# Designing a nanobody against a WYL domain-containing protein

A loop leucine, flanked by a histidine and an arginine, marks the site studied here on a WYL domain-containing protein from Flavobacteriaceae. The binder is a 119-residue nanobody, with binding loops CDR1, CDR2 and CDR3, numbered sequentially and not by an antibody scheme. Every structure and outcome below comes from computation, not measurement.

Target sequence: MYVKAQVKKAIIDKRNIFIKYRKFDGDISERLVSDLDYNNSYTDDGFYNDHIKGFCHLRGEERTFRVSRITSITLL

Starting nanobody: EVQLVESGGGLVQPGGSLRLSCAASGRTFSIFGMGWFRQAPGQEREFVALIIWITGSTDYSDSAKGRFTISRDNAKNTVYLQMNSLKPEDTGVYFCAAVTIGPRIERYWGQGTQVTVSS

Computed backbone of the complex, before any changes:
């Protein structure tokens, strides 16, 4: 609930975020992300928005994140 | 502004090791994280490794995992990339990058250091 609300706020306010993200293998990564938006390709099947996309600065590329895997979020 | 200077590149045989260094200067207190990228001729620059400055958290590309280690020396504002078990496909120019947080997120690049893995 908190993470979903902060994600929505960050997208609406066009804010950058710093997140801890649980990867598929279980490892935690830390990501600095800008240009946030929902990833519409995961919402076209009629389910709730549970993915976002943004530019991941330290990796230097756009990435998609499943919101349920975000374990910590800070709006910058 | 942040300036980055890479060093430690060179020619090494397959299976060998190299240690790259990247020294940061200027407004280094604003550095959020640093990392290494590489570029072979005719290829796009690709991510290799990163370290978050305050936490020490690291991440690696799939090709670097298990062979390369990024580390830092906060007192010297320097990151290192220890590269072991080098392969010809590791050949390229290795660039240091730094990301700073201020009114905007900024990214800075060094000029690069050549790594050549060849028999």
């Amino acid at each position: 609930m908190y993470v979903k609300a902060q994600v929505k706020k960050a997208i609406i306010d066009k804010r950058n975020i710093f997140i801890k993200y649980r990867k598929f293998d279980g490892d935690i990564s830390e990501r600095l992300v800008s240009d946030l938006d929902y990833n519409n390709s995961y919402t076209d099947d009629g389910f709730y928005n549970d993915h976002i996309k943004g530019f991941c600065h330290l990796r230097g590329e756009e990435r998609t994140f499943r919101v349920s895997r975000i374990t910590s979020i800070t709006l910058l | 502004e942040v300036q980055l200077v890479e060093s430690g590149g060179g020619l090494v045989q397959p299976g060998g090791s190299l240690r790259l260094s990247c020294a940061a200067s200027g407004r280094t207190f604003s550095i959020f994280g640093m990392g290494w990228f590489r570029q072979a001729p005719g290829q796009e620059r690709e991510f290799v490794a990163l370290i978050i400055w305050i936490t020490g958290s690291t991440d690696y590309s799939d090709s670097a995992k298990g062979r390369f280690t990024i580390s830092r020396d906060n007192a010297k504002n320097t990151v290192y990339l220890q590269m072991n078990s080098l392969k010809p496909e590791d050949t390229g120019v290795y660039f240091c990058a730094a990301v700073t947080i201020g009114p905007r997120i900024e990214r800075y690049w060094g000029q690069g250091t050549q790594v050549t893995v060849s028999s």

Each new design makes replacements in the working design, the best so far, and is compared with it. The starting nanobody is the first working design.

1. What happens with Phe32Ile in CDR1 and Val99Glu in CDR3? The design ranks far lower, and the model cannot place it reliably. The binder's Phe32 originally rests against target Phe18, Leu32 and Leu58, and its Val99 against target His57 and Leu58. Shrinking one hydrophobic side chain and charging the other could each spoil this largely nonpolar contact.

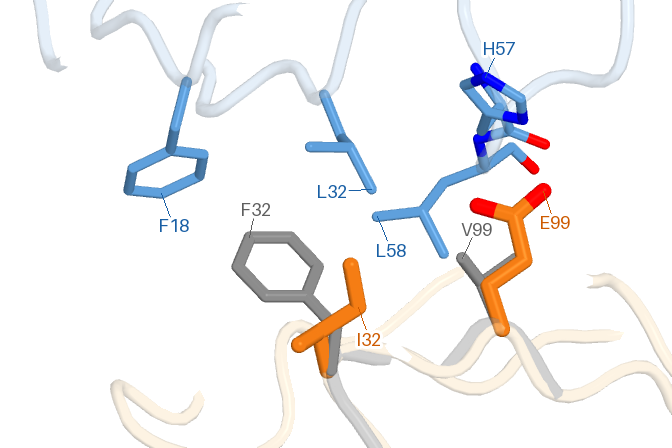
Phe32Ile and Val99Glu laid onto the earlier pose near target Phe18, Leu32, His57 and Leu58, with old side chains gray, new ones orange and target residues blue. Only one of the repeated predictions is pictured each time, with dashes for its possible hydrogen bonds; some don't hold up in repeat predictions, and the text doesn't count them.

2. How do Phe32Lys and, in CDR2, Ile52Pro fare? They come out far behind in the prediction, with no dependable pose. Lysine brings a charge where the ring met hydrophobic target residues, and proline constrains the backbone where isoleucine touched target Leu58. Either could be responsible.

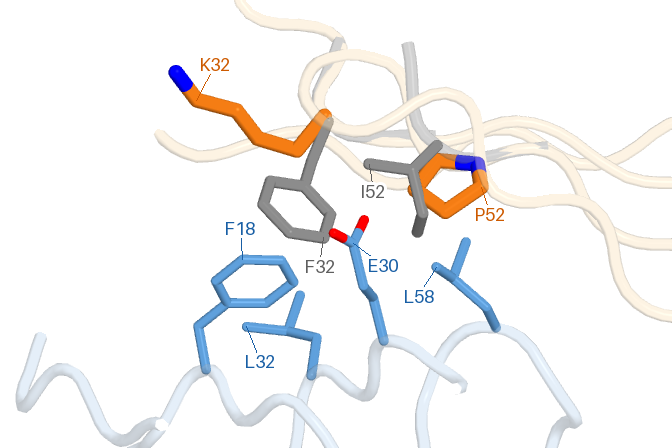
Phe32Lys and Ile52Pro laid onto the earlier pose near target Phe18, Glu30, Leu32 and Leu58.

3. What does Phe32Val do alone? The modelled interaction gets weaker, and the pose becomes uncertain. Valine is hydrophobic but much shorter than phenylalanine, so it probably cannot span target Phe18, Leu32 and Leu58. Nonpolar character alone appears insufficient here.

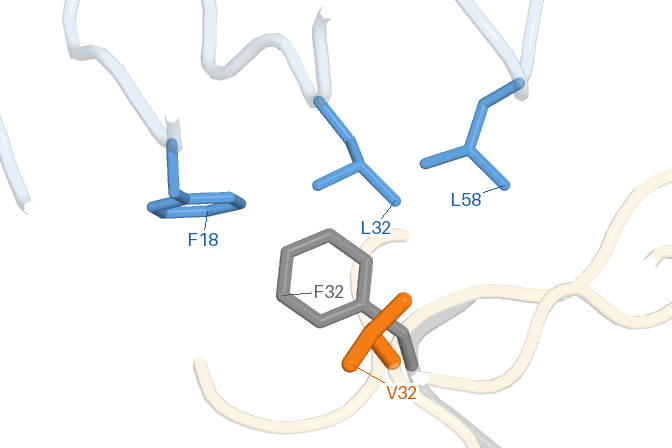
Phe32Val with target Phe18, Leu32 and Leu58.

4. What about Phe32Pro with Ile105Leu in CDR3? The pair is predicted to destabilize the complex greatly, and no reliable pose emerges. Proline removes the aromatic ring, while leucine shifts the branching of a side chain that lies against target Asn16, Leu32 and His57. The second change is chemically milder, but their effects cannot be separated.

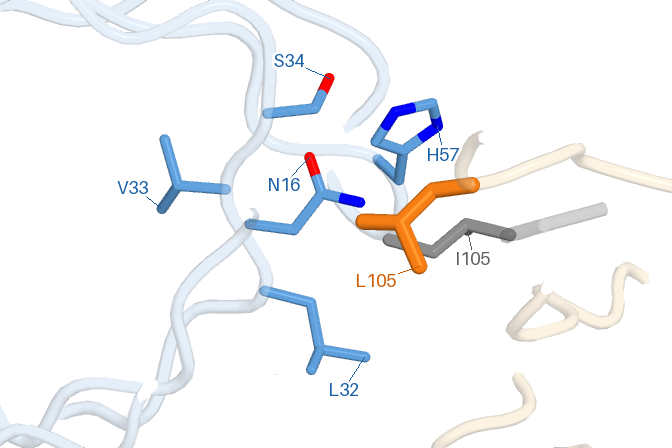
Ile105Leu with target Asn16, Leu32 and His57.

5. How does Phe32Lys behave alongside Ile101Thr in CDR3? This design ranks much lower, its placement unresolved. Both original side chains touch target Leu32, and both replacements are more polar, which plausibly leaves that leucine poorly covered. Threonine's own effect is unknown.

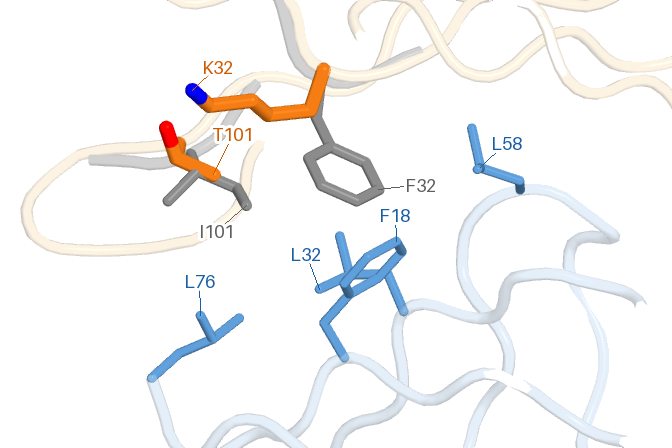
Phe32Lys and Ile101Thr laid onto the earlier pose near target Phe18, Leu32 and Leu58.

6. What follows from Ser57Pro and Asp59Ser in CDR2? The modelled interaction gets much weaker, without a trustworthy pose. The binder's Ser57 sits against target Glu30, and its Asp59 forms salt bridges with target Lys23 and Arg59. Serine cannot supply that negative charge, and proline may distort the neighboring backbone.

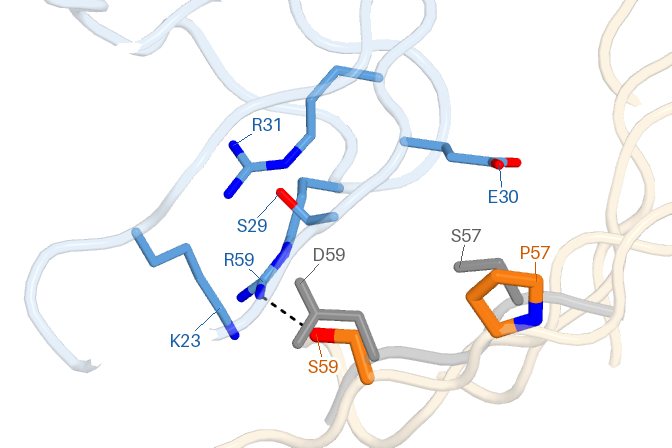
Ser57Pro and Asp59Ser with target Lys23, Glu30 and Arg59.

7. Where do Gly33Ser in CDR1 and Arg107Trp in CDR3 leave the design? It comes out behind in the prediction, and its position is unclear. Gly33 only grazes target Leu58, as Arg107 does target Phe55, His57 and Gly60. Such light contacts explain little, though an added side chain or a rigid ring could crowd the interface.

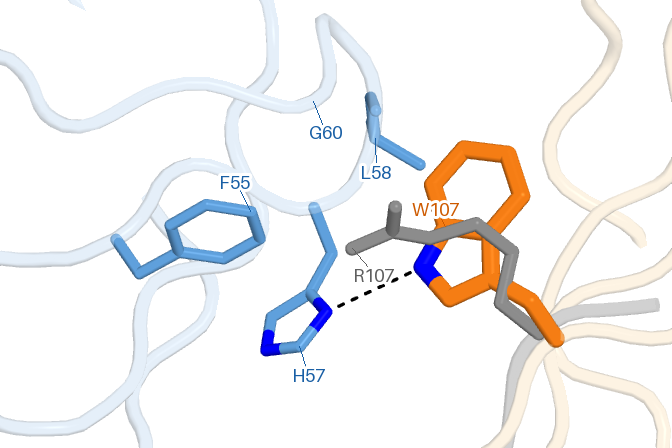
Arg107Trp with target Phe55, His57, Leu58 and Gly60.

8. What is the effect of Ile105Phe by itself? It ranks lower, and the model settles on no clear arrangement. Isoleucine fits against target Asn16, Leu32 and His57. A broad, flat ring is also hydrophobic, so the likely problem is size or shape.

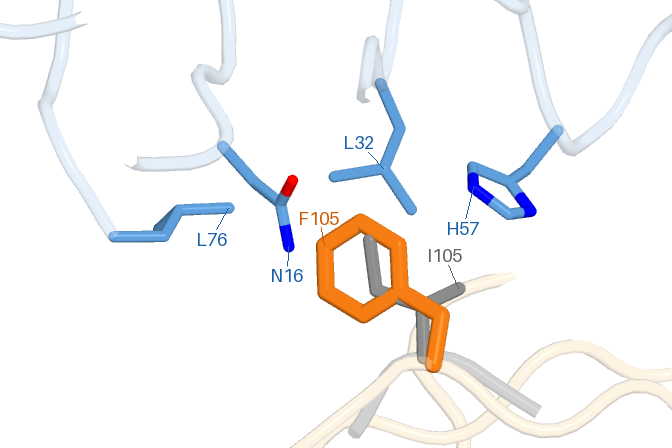
Ile105Phe with target Asn16, Leu32 and His57.

9. And Gly33Lys alone? The predicted destabilization is large, with no credible pose. Glycine makes only glancing contact with target Leu58, but its lack of a side chain may be what lets that leucine approach. Lysine adds bulk and charge there, and also restricts the backbone more.

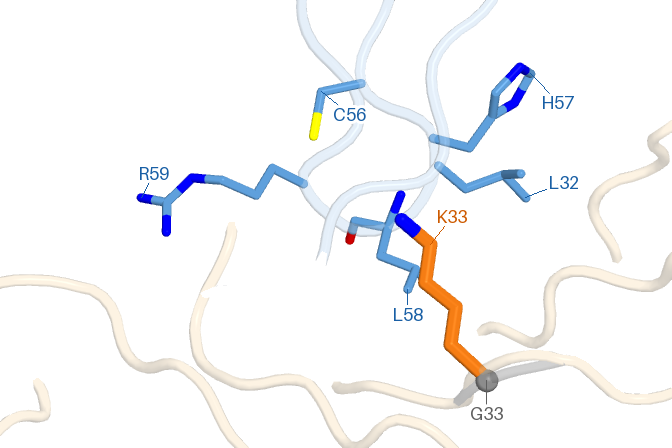
Gly33Lys laid onto the earlier pose near target Leu32, His57, Leu58 and Arg59.

10. How do Thr55Lys in CDR2 and Ile101Val compare? The modelled interaction weakens, and the pose is in doubt. Thr55 touches and hydrogen-bonds to target Glu30. Lysine could in principle pair with that acid but may be too long, while valine offers less surface to target Leu32. Neither replacement can be singled out.

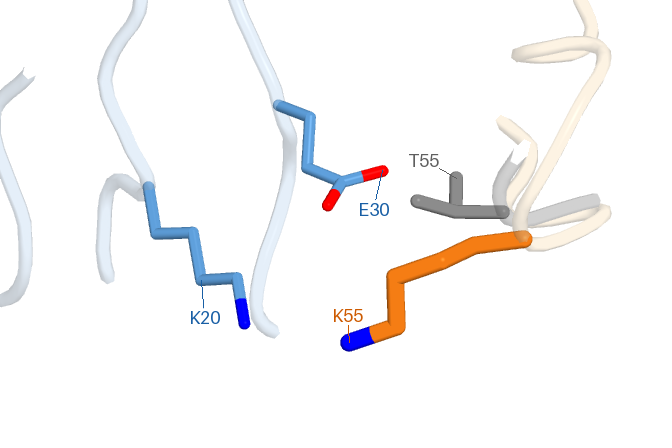
Thr55Lys with target Lys20 and Glu30.

11. What does Ile52Tyr change? The design ranks about level. Where isoleucine touches only target Leu58, tyrosine also reaches Phe18 and Glu30 and hydrogen-bonds to the backbone of target Glu30 and Leu32. The binder's Phe47 gains contact with Leu58, but its Phe32 loses that contact, and its Asp59 loses the salt bridge to target Lys23. Gains and losses seem to cancel, and isoleucine stays.

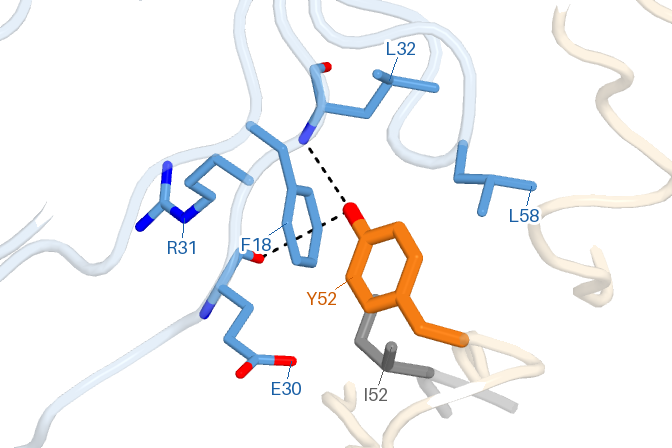
Ile52Tyr with target Phe18, Glu30, Leu32 and Leu58.

12. What comes of Phe32Tyr with Ile105Asn? The pair falls far behind in the prediction and cannot be placed with confidence. Tyrosine keeps the ring but brings a hydroxyl toward the target's hydrophobic patch, and asparagine puts an amide where isoleucine covered target Leu32. Burying either polar group without a partner could be costly.

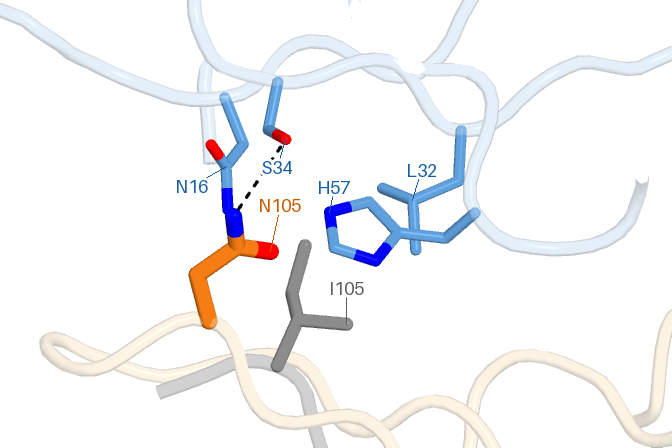
Ile105Asn with target Asn16, Leu32 and His57.

13. Does Arg107Lys make a difference? The modelled interaction is essentially unchanged. Arginine brushes target Phe55, His57 and Gly60, while lysine brushes Leu58 and Gly60. Both are long, positive and loosely engaged, which may explain the tie. The working design keeps arginine.

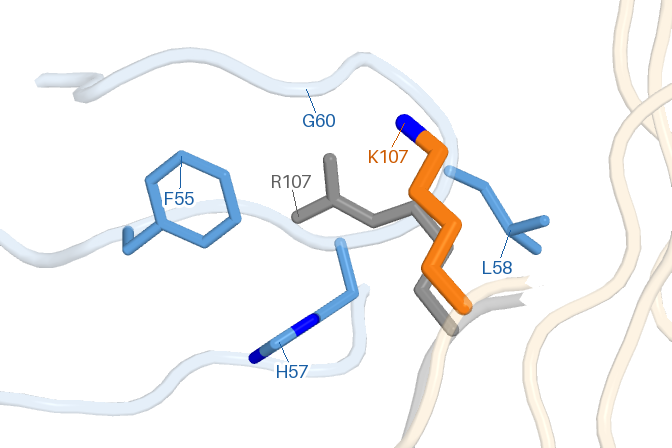
Arg107Lys with target Phe55, His57, Leu58 and Gly60.

14. What do Phe32Gln and Ser57Glu do together? They are predicted to destabilize the complex severely, leaving its geometry uncertain. Glutamine trades the ring on the hydrophobic patch for a polar amide. Glutamate puts a negative charge where serine touched target Glu30, so repulsion may contribute too.

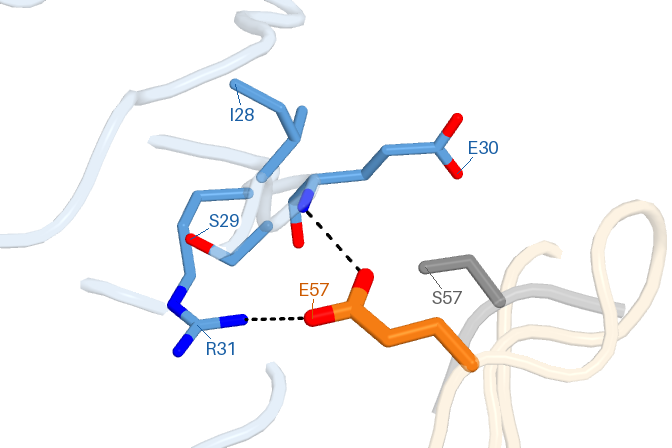
Ser57Glu with target Ser29, Glu30 and Arg31.

15. How does the design respond to Gly33Asn and Ile52Val? It ranks lower and lacks a convincing pose. Both positions border target Leu58: asparagine adds polar bulk where glycine left room, and valine shortens a side chain that touched the leucine. Crowding would agree with the result for Gly33Lys, though valine may share the cost.

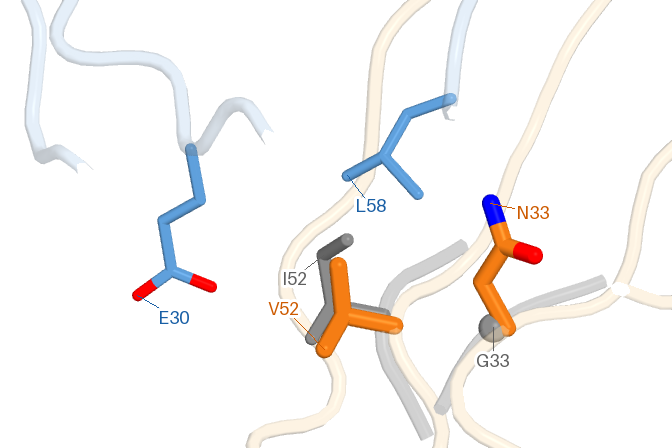
Gly33Asn and Ile52Val with target Glu30 and Leu58.

16. What happens with Leu50Gln in CDR2 and Arg107Thr? The design comes out ahead in the prediction. Like leucine, glutamine lies against target Leu58, but it adds hydrogen bonds to target Arg59 and the backbone of Glu30. Threonine makes no lasting contact. Elsewhere, binder Phe47 meets target Leu58, binder Ile52 reaches target Phe18 and binder Asp59 hydrogen-bonds to target Ser29, while binder Phe32 leaves Leu58. Glutamine's bonds are a plausible cause, although it is not tested alone. Both replacements enter the working design.

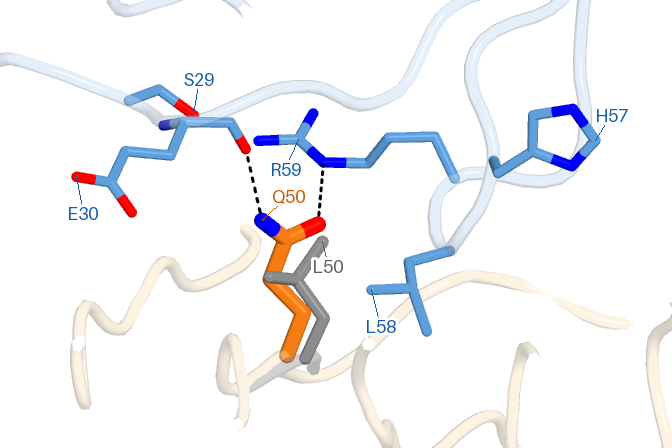
Leu50Gln with target Glu30, Leu58 and Arg59.

17. What does Gln50Tyr do from there? The modelled interaction gets much stronger. Tyrosine keeps the hydrogen bond to the target's Glu30 backbone and the contact with Leu58, and it packs against Arg59 where glutamine made a hydrogen bond. Binder Phe32 and Ile52 regain target Leu58 and binder Phe37 reaches target Gly60, though the bond to target Ser29 goes. A ring with a polar tip seems well suited to covering leucine and arginine while reaching the backbone. Tyr50 is carried forward.

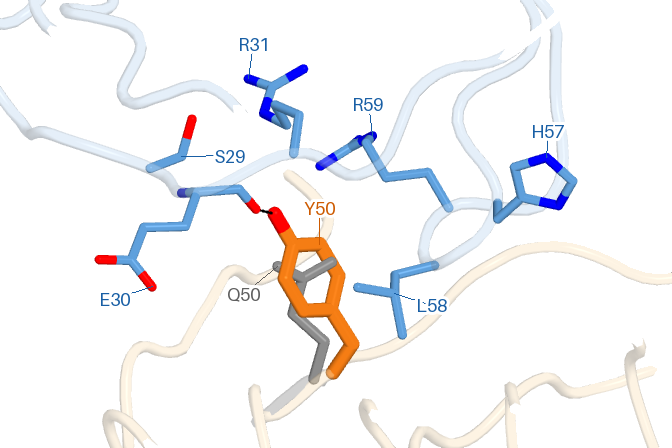
Gln50Tyr with target Glu30, Leu58 and Arg59.

18. How do Pro103Arg and Thr107Arg, both in CDR3, fare? The design ranks higher. Position 103 has no steady target contact before or after. The restored Arg107 now hydrogen-bonds to the backbone of target His57, which threonine does not, while binder Phe32 again loses target Leu58. The new bond may explain the gain, but removing proline could also alter the loop. The working design takes both.

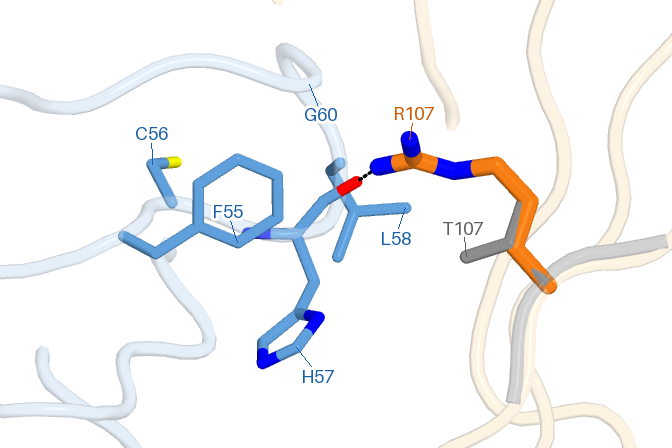
Thr107Arg with target Phe55, His57, Leu58 and Gly60.

19. What is the result of Val99Leu? It is predicted to destabilize the complex. Leucine touches target His57 and Leu58 just as valine does, but binder Ile105 loses its contact with target Asn16. The larger side chain may nudge CDR3 out of place, so valine stays.

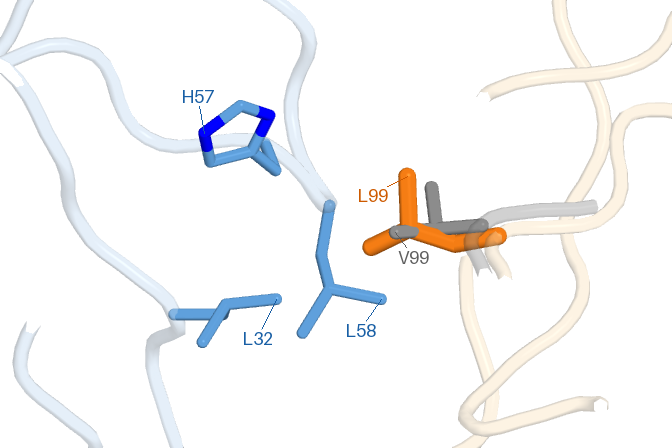
Val99Leu with target Leu32, His57 and Leu58.

Design 18 is the best overall, ranking far above the start with a confidently predicted interface. Because position 107 returns to arginine, its net replacements are Leu50Tyr and Pro103Arg.

Final nanobody: EVQLVESGGGLVQPGGSLRLSCAASGRTFSIFGMGWFRQAPGQEREFVAYIIWITGSTDYSDSAKGRFTISRDNAKNTVYLQMNSLKPEDTGVYFCAAVTIGRRIERYWGQGTQVTVSS

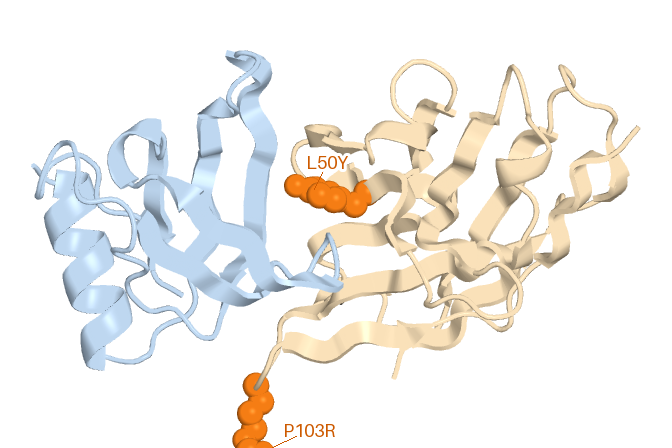
The final complex, with the target pale blue, the binder pale orange and side chains that differ from the start as orange spheres.

For this target, the predictions favor hydrophobic cover over Phe18, Leu32 and Leu58, with polar partners around it. The clearest gain comes from tyrosine at binder position 50, which lies against target Leu58 and Arg59 and hydrogen-bonds to the Glu30 backbone. The binder's Phe32, Ile52, Val99, Ile101 and Ile105 complete the cover, with tyrosine tolerated at 52, and its framework Phe37 and Phe47 rest on target Arg59.

Around that core, the favored design pairs binder Asp59 with target Lys23, Arg31 and Arg59, and binder Lys65 with target Asp25, despite the like charge of Lys23 nearby. Small hydroxyl side chains at binder positions 55 and 57 meet target Glu30, and binder Arg107 reaches the His57 backbone.

Single replacements argue against shrinking binder Phe32, putting lysine in place of Gly33, or enlarging Val99 or Ile105. Paired replacements suggest, less certainly, avoiding polar groups on the hydrophobic patch, prolines at the interface, an acid beside target Glu30 and the loss of the binder's negative charge at position 59.